# Minibinder variants against a VapC endonuclease

The target is the tRNA(fMet)-specific endonuclease VapC from Cyanophyceae.

Target sequence: MSSYCIDTSIFIENLCPDEQEGAATELVGQVLSGRIVIPCFAWAEIASVLRKKIRSGLLTEGEAGQLYSAFGELPIDYVDGEDIRERAWEMAQMYGLLTLYDAVFLAVAERERANYWTADTVFLKALVPKPSYVFALGGENERDG

Starting minibinder: MTLVERILERVEKASIDPEQARPIMLYLLGESIIYKANGYTDDEFMEVVDRLLDGVEKGIAEQ

The two are predicted to dock like this:
């Protein structure tokens, strides 16, 4: 069973009927069939997105609560540790990242031997050389053996 | 047929282990809320359901 580490934004904001987003939807299906492992702080990111949707009028409190509860039922392993925090700091320095959030996802994926998927092209361009466990949603992935 | 019934039928056709099917079903029902809030029709959401479950089937086949 494959282990996945997935950018939080792909979970919440990438399901749509647009054919250009169909790859994201299919990927989420694959992720839901496997082991899901992400940083502990990602829970707060998910919750914050839902709170913003309430404030903007897109969702009612009840609707957001239903979705929040549904995400809580997903079998997600939320991980952290001193080794994660230290490794993320190293990666942010190594790649010149502006913030640590993306680097924490990399460190989790590395430790957990998980495939990390992201659609963030700016982040992907900073990863030179790109780690073998990092994959570009909607982009070319080179995984030849 | 209600949207919920359509999603249930499609999940059942995927022959997913019940322990995996429950969180997938809950996820899809949750996402339907966002789609309806954005004005998407049931038919439009079912295209998303089909695509997601194609991914689930692909992931299971690769295990």
């Amino acid at each position: 069973m494959s282990s996945y580490c997935i950018d939080t934004s792909i979970f919440i904001e990438n399901l749509c009927p647009d054919e250009q987003e169909g790859a994201a939807t299919e990927l989420v299906g694959q992720v839901l069939s496997g082991r899901i492992v992400i940083p502990c702080f990602a829970w707060a990111e998910i919750a914050s997105v839902l709170r913003k949707k309430i404030r903007s009028g897109l969702l009612t409190e009840g609707e957001a609560g239903q979705l929040y509860s549904a995400f809580g039922e997903l079998p997600i392993d939320y991980v952290d540790g001193e080794d994660i925090r230290e490794r993320a700091w190293e990666m942010a320095q190594m790649y010149g990242l502006l913030t640590l959030y993306d680097a924490v996802f990399l460190a989790v994926a590395e430790r957990e031997r998980a495939n990390y998927w992201t659609a963030d092209t700016v982040f992907l361009k900073a990863l030179v050389p790109k780690p073998s466990y990092v994959f570009a949603l909607g982009g070319e992935n080179e995984r030849d053996g | 047929m209600t949207l919920v019934e359509r999603i249930l039928e499609r999940v059942e056709k995927a022959s997913i282990d019940p322990e995996q099917a429950r969180p997938i079903m809950l996820y899809l029902l949750g996402e339907s809320i966002i789609y309806k809030a954005n004005g998407y029709t049931d038919d439009e959401f079912m295209e998303v359901v089909d695509r997601l479950l194609d991914g689930v089937e692909k992931g299971i086949a690769e295990q």

All structures and binding outcomes here are computed, and none has been tested by experiment.

## The central contacts of binder helices 2 and 3

As a variant of the starting design, G30A is predicted to bind more strongly. The binder's Gly30, in helix 2, only grazes the target's Leu67, while alanine lightly touches both Leu67 and Ala70. The methyl group probably fills a little nonpolar space, and alanine also suits a helix better than glycine does. This variant becomes the baseline.

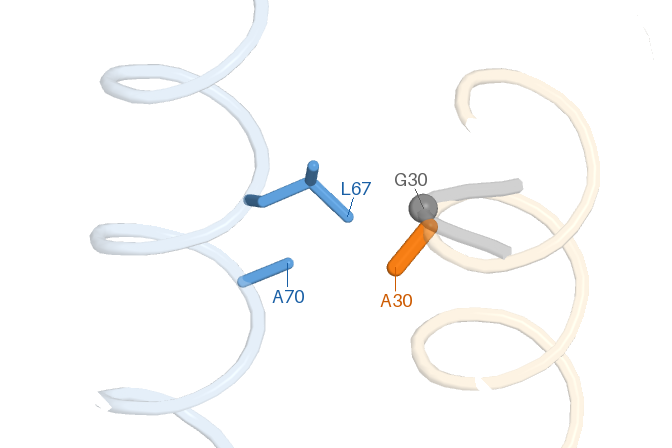
G30A beside the target's Leu67 and Ala70, with the old side chain in gray, the new one in orange and target residues in blue. Each close-up shows one of several predicted models, with close polar atoms joined by dashes; the description keeps to bonds found in a majority of the models.

Once Y27D is made, the modelled interaction is severely undermined. The binder's Tyr27, in helix 2, rests against the target's Val28, Leu32, Phe71 and Leu74. With aspartate, no reliable placement of the binder emerges. A likely cause is that a short, charged side chain cannot cover this hydrophobic patch and is costly to bury there.

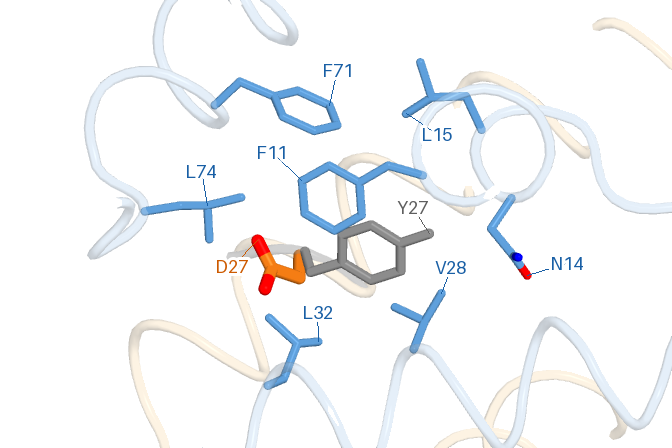
Y27D laid onto the earlier design's pose, with target residues including Val28, Leu32, Phe71 and Leu74.

The predicted effect of G55L on binding is strongly unfavorable. Gly55, in binder helix 3, forms a backbone-to-backbone hydrogen bond with the target's Gln30. Leucine loses that bond and leans on the target's Thr25 and Glu26 instead. The binder's Gln20 also loses its hydrogen bond to the target's Ser33 backbone, and the binder's Lys58 leaves Gln30. Glycine seems to allow a close approach that a bulky side chain obstructs.

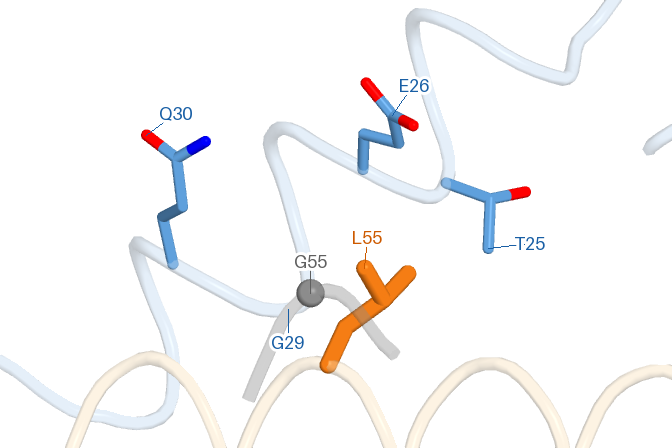
G55L with the target's Thr25, Glu26, Gly29 and Gln30.

Compared with the baseline, R51E is predicted to be a much weaker binder. Arg51, in binder helix 3, lies along the target's Gly22, Thr25 and Glu26, whereas the glutamate variant cannot be positioned with confidence. Reversing the charge would put an acid beside Glu26, so repulsion is a plausible explanation.

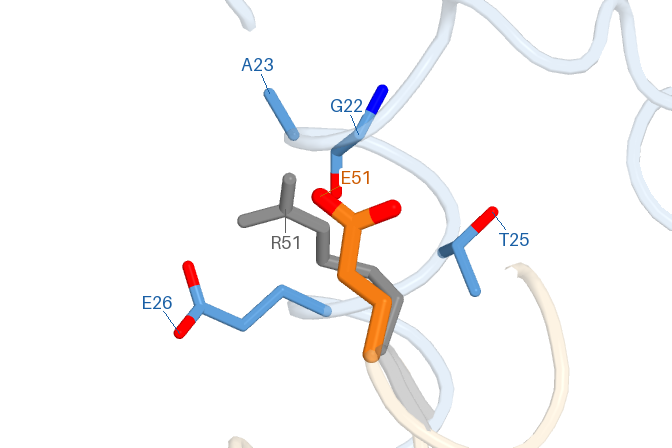
R51E laid onto the earlier design's pose, near the target's Gly22, Ala23, Thr25 and Glu26.

With Y27E in place, the computed interaction is greatly weakened. The binder again gives up the ring that covers the target's Val28, Leu32, Phe71 and Leu74, and again the bound arrangement is uncertain. Glutamate reaches farther than aspartate without rescuing the site, which suggests that the trouble lies in trading an aromatic ring for a charge.

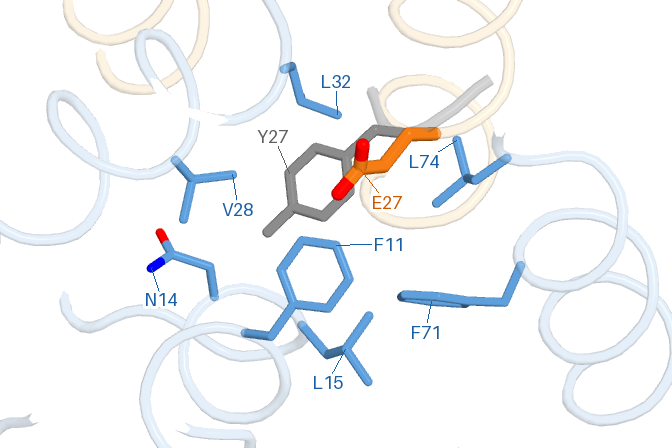
Y27E laid onto the earlier design's pose, with target residues including Leu15, Val28, Leu32, Phe71 and Leu74.

## The flanking positions and the binder's tail

V48W has an unfavorable predicted effect on binding. The binder's Val48, in helix 3, just brushes the target's Thr25. Tryptophan packs against Leu15 and Thr25 and hydrogen-bonds to the latter, but the binder's Arg51 loses the target's Glu26, and the binder's Asn38 loses the target's Leu58. The large ring may make its own contacts at the expense of the fit elsewhere.

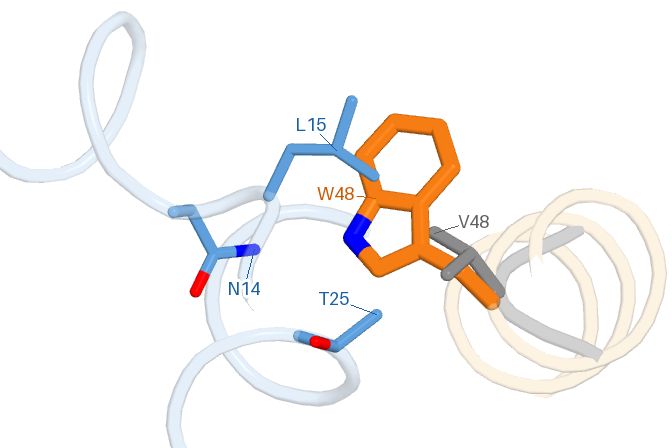
V48W with the target's Asn14, Leu15 and Thr25.

As a variant of the baseline, I33L is expected to bind more weakly. Ile33, in binder helix 2, sits against the target's Glu63 and Gln66, and leucine retains only Gln66. The binder's Ala37 and Asn38 both come away from the target's Leu58, and its Glu62 loses a hydrogen bond to the target's Gln30. The two side chains are the same size, so the difference probably comes from shape.

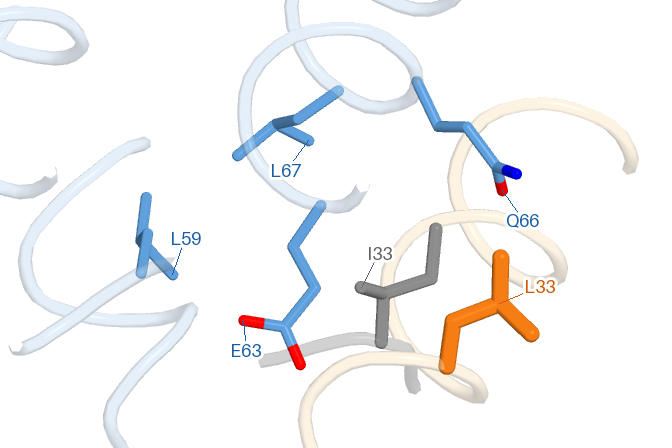
I33L with the target's Leu59, Glu63, Gln66 and Leu67.

Once Q63L is made, the predicted interaction is undermined. Gln63, in the binder's C-terminal loop, hydrogen-bonds to the backbone of the target's Ser33. Leucine cannot make that side-chain bond and rests on the target's Met1 instead. The binder's Glu62 also loses its bond to the target's Gln30. Hydrophobic contact appears to be a poor substitute for these polar links.

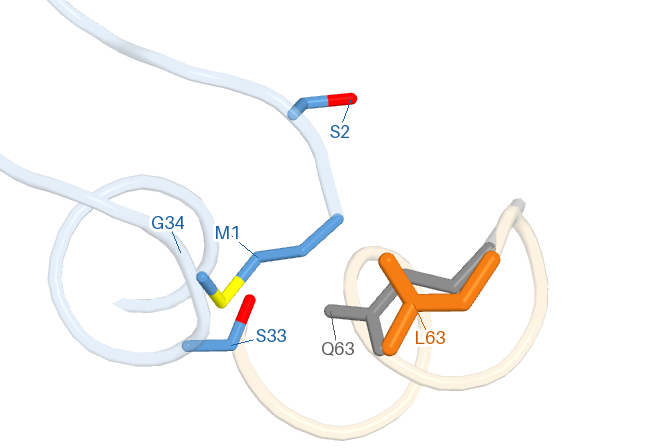
Q63L with the target's Met1, Ser2, Ser33 and Gly34.

## Binder helix 3 along the target's Thr25 to Leu32

The computed effect of V56S on binding is highly unfavorable. The binder's Val56 sits on the target's Gly29, while serine makes only glancing contact with Thr25 and Gly29, and the whole binder shifts. Its Gln20 loses the bond to the target's Ser33, its Arg22 loses a salt bridge to the target's Glu73, and its Tyr27 leaves the target's Leu74. Valine probably steadies the binder by covering the flat patch that the target's glycine leaves exposed.

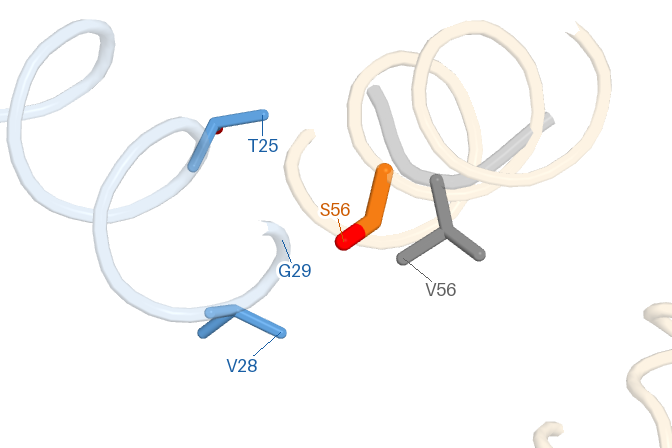
V56S with the old binder laid onto the new pose, beside the target's Thr25, Val28 and Gly29.

Relative to the baseline, G55R is a weaker binder in the model. Arginine contacts the target's Glu26, Gly29 and Gln30 and forms a salt bridge with Glu26. However, glycine's backbone bond to Gln30 disappears, as do the hydrogen bonds from the binder's Gln20 and Glu62 to the target's Ser33 and Gln30. The salt bridge may explain why arginine costs less than leucine, but both appear to crowd this spot.

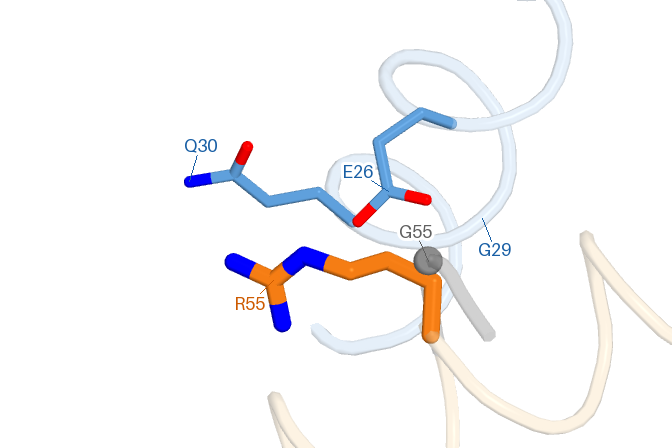
G55R with the target's Glu26, Gly29 and Gln30.

With L52A in place, the predicted interaction is weakened. The binder's Leu52 lies against the target's Gly29 and Leu32, whereas alanine scarcely reaches Thr25 and Gly29. Shortening the side chain likely leaves nonpolar surface uncovered.

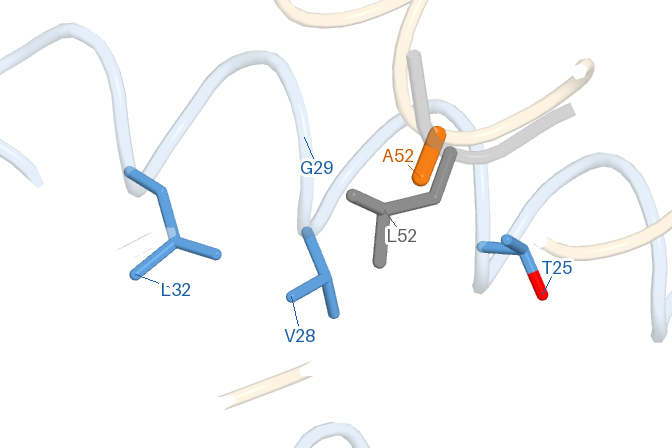
L52A with the target's Thr25, Val28, Gly29 and Leu32.

## Around the target's Asn14 to Glu26, and its Glu63 and Gln66

The predicted effect of E31L on binding is favorable. Glu31, in binder helix 2, packs against the target's Leu15. Leucine packs against Asn14 instead, and the binder's Leu52 loses contact with the target's Leu32. These contacts do not clearly explain the gain, though removing a charge from beside a hydrophobic residue may help. The baseline is now G30A+E31L.

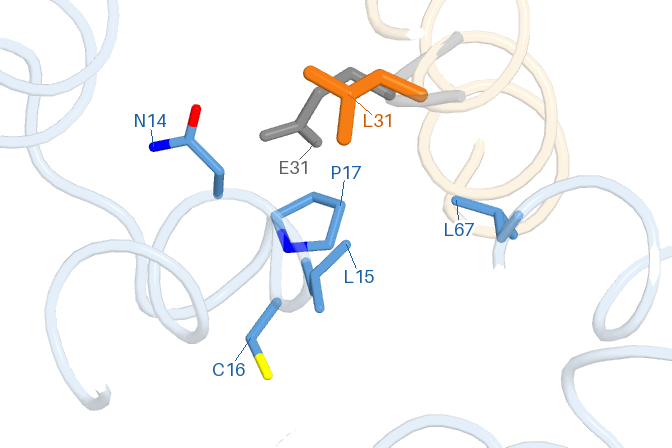
E31L with the target's Asn14, Leu15, Cys16, Pro17 and Leu67.

As a variant of this baseline, Y27F is predicted to bind less well. The binder's tyrosine contacts the target's Phe71 and Leu74, while phenylalanine contacts Leu15 and Leu74. The binder's Leu31 moves from the target's Asn14 to Leu15, and its Tyr35 loses a hydrogen bond to the Asn14 backbone. The penalty is smaller than with either acid, suggesting that the ring does much of the work and the hydroxyl helps position it.

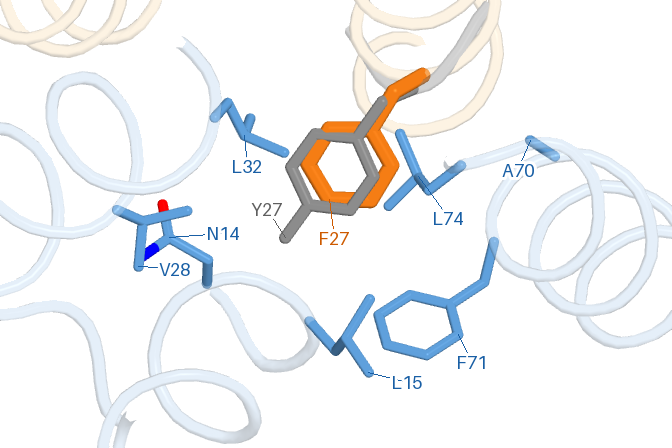
Y27F with target residues including Asn14, Leu15, Phe71 and Leu74.

Once V48N is made, the modelled interaction is undermined. Like valine, asparagine has only marginal contact with the target's Thr25. The binder even gains packing on the target's Leu15 and Leu32, so the contacts do not account for the loss. Asparagine's weaker preference for helices could contribute. Compact, nonpolar valine fares better here than either a polar or a bulky replacement.

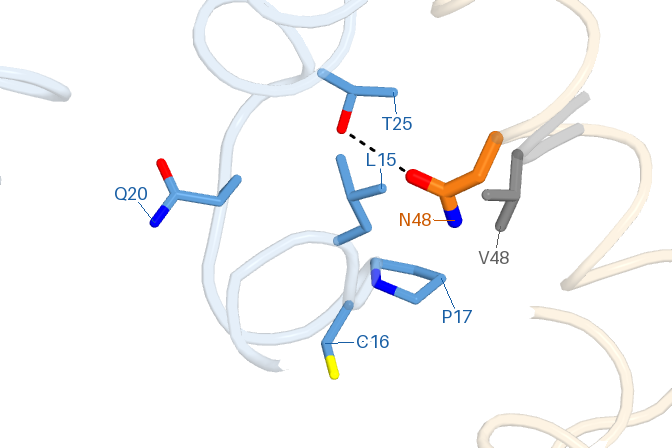
V48N with the target's Leu15, Cys16, Pro17, Gln20 and Thr25.

I33N has a favorable computed effect on binding. Where isoleucine presses on the target's Glu63 and Gln66, asparagine only skims Gln66. The binder's Ile34 now reaches Glu63, its Tyr27 gains the target's Leu15, and its Tyr35 hydrogen-bonds to the target's Gln20. In exchange, the binder's Arg22 loses its salt bridge to the target's Glu73, and its Pro23 leaves the target's Leu74 and Pro75. Leucine also gave up Glu63 and did worse, so the benefit may come from a small polar side chain that suits these polar neighbors and lets helix 2 resettle. The change is kept, making the baseline G30A+E31L+I33N.

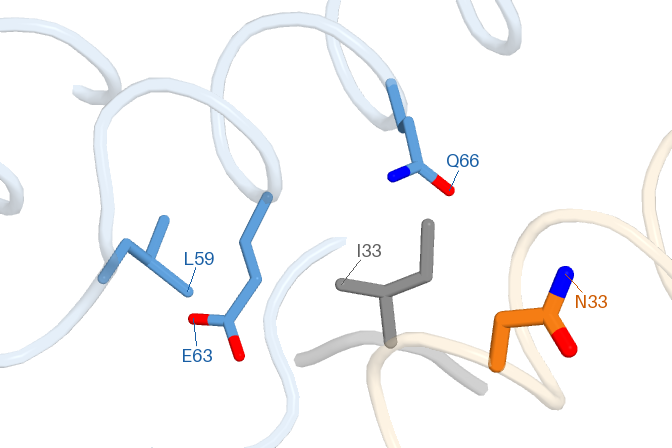
I33N with the target's Leu59, Glu63 and Gln66.

Compared with the new baseline, R51K is predicted to bind about equally well. Lysine keeps the contacts with the target's Gly22, Thr25 and Glu26 but lacks arginine's hydrogen bond to the Gly22 backbone, while the binder's Lys58 gains contact with the target's Gln30. Taken with R51E, this suggests that a long, positive side chain matters more than that bond. The baseline keeps arginine.

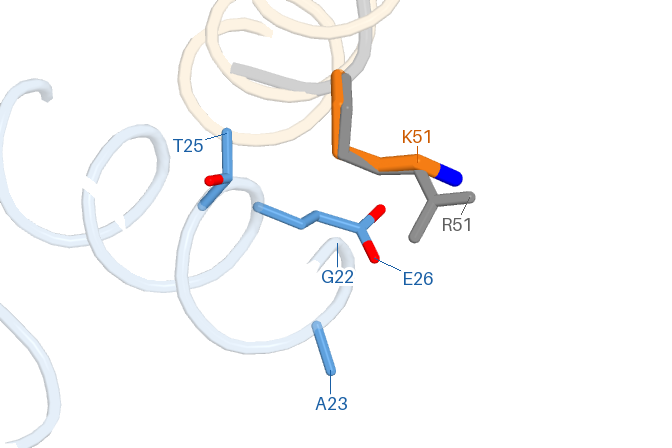
R51K with the target's Gly22, Ala23, Thr25 and Glu26.

With Y35L in place, the predicted interaction is weakened. Tyr35, in binder helix 2, packs on the target's Pro17 and Gln20 and hydrogen-bonds to both Gln20 and the Asn14 backbone. Leucine manages only a faint touch on Leu15. The binder's Tyr27 also loses the target's Asn14 and Leu74, despite renewed binder contacts around the target's Glu73 and Leu74. This site seems to need tyrosine's reach and its combination of ring and hydroxyl.

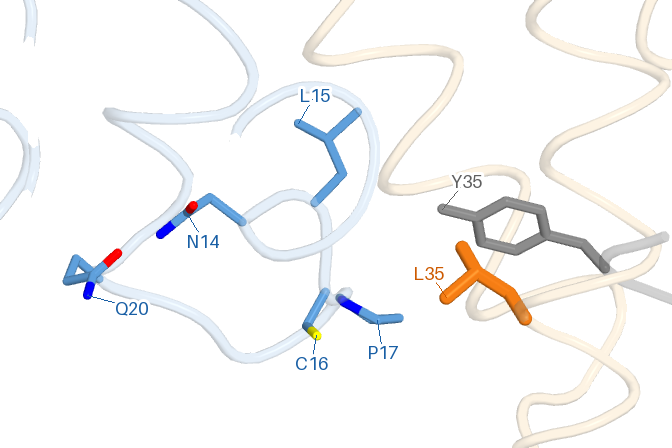
Y35L with the target's Asn14, Leu15, Cys16, Pro17 and Gln20.

## What the target favors

The best design is G30A+E31L+I33N. It has a confidently modelled interface and is predicted to bind far better than the starting design.

Final sequence: MTLVERILERVEKASIDPEQARPIMLYLLALSNIYKANGYTDDEFMEVVDRLLDGVEKGIAEQ

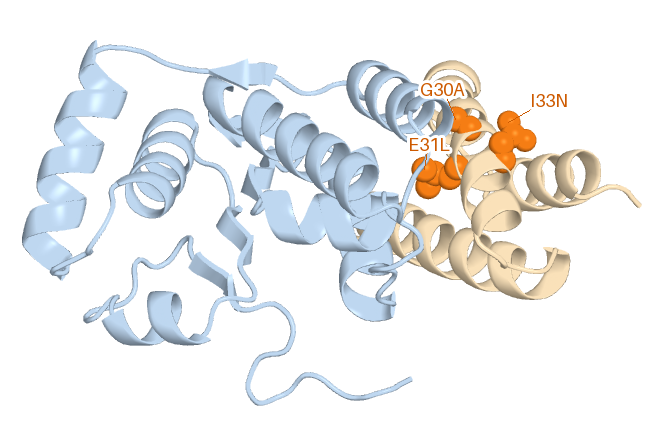
The whole final complex, with the target in pale blue, the binder in pale orange and the side chains that differ from the start as orange spheres.

On binder helix 2, the predictions favor tyrosine at both 27 and 35. In the final model, Tyr27 covers the target's Leu15, Ala70 and Leu74 and hydrogen-bonds to Asn14, while Tyr35 engages Asn14, Pro17 and Gln20. Between these tyrosines, the preferred residues are alanine at 30, leucine at 31 against the target's Leu15, and a small polar asparagine at 33.

On helix 3, the predictions favor a close fit around the target's Gly29 and Gln30, with nonpolar Leu52 and Val56 and no side chain at Gly55. Position 51 suits arginine or lysine beside the target's Glu26, and position 48 suits a compact valine. At the tail, Gln63 is preferred, with its hydrogen bond to the target's Ser33 backbone.

The costliest changes in the models are acids at binder positions 27 and 51, leucine at 55 and serine at 56. Shrinking Leu52 or replacing either tyrosine is also disfavored. So are large side chains such as Trp48 and Arg55, which gain local contacts while the binder loses others.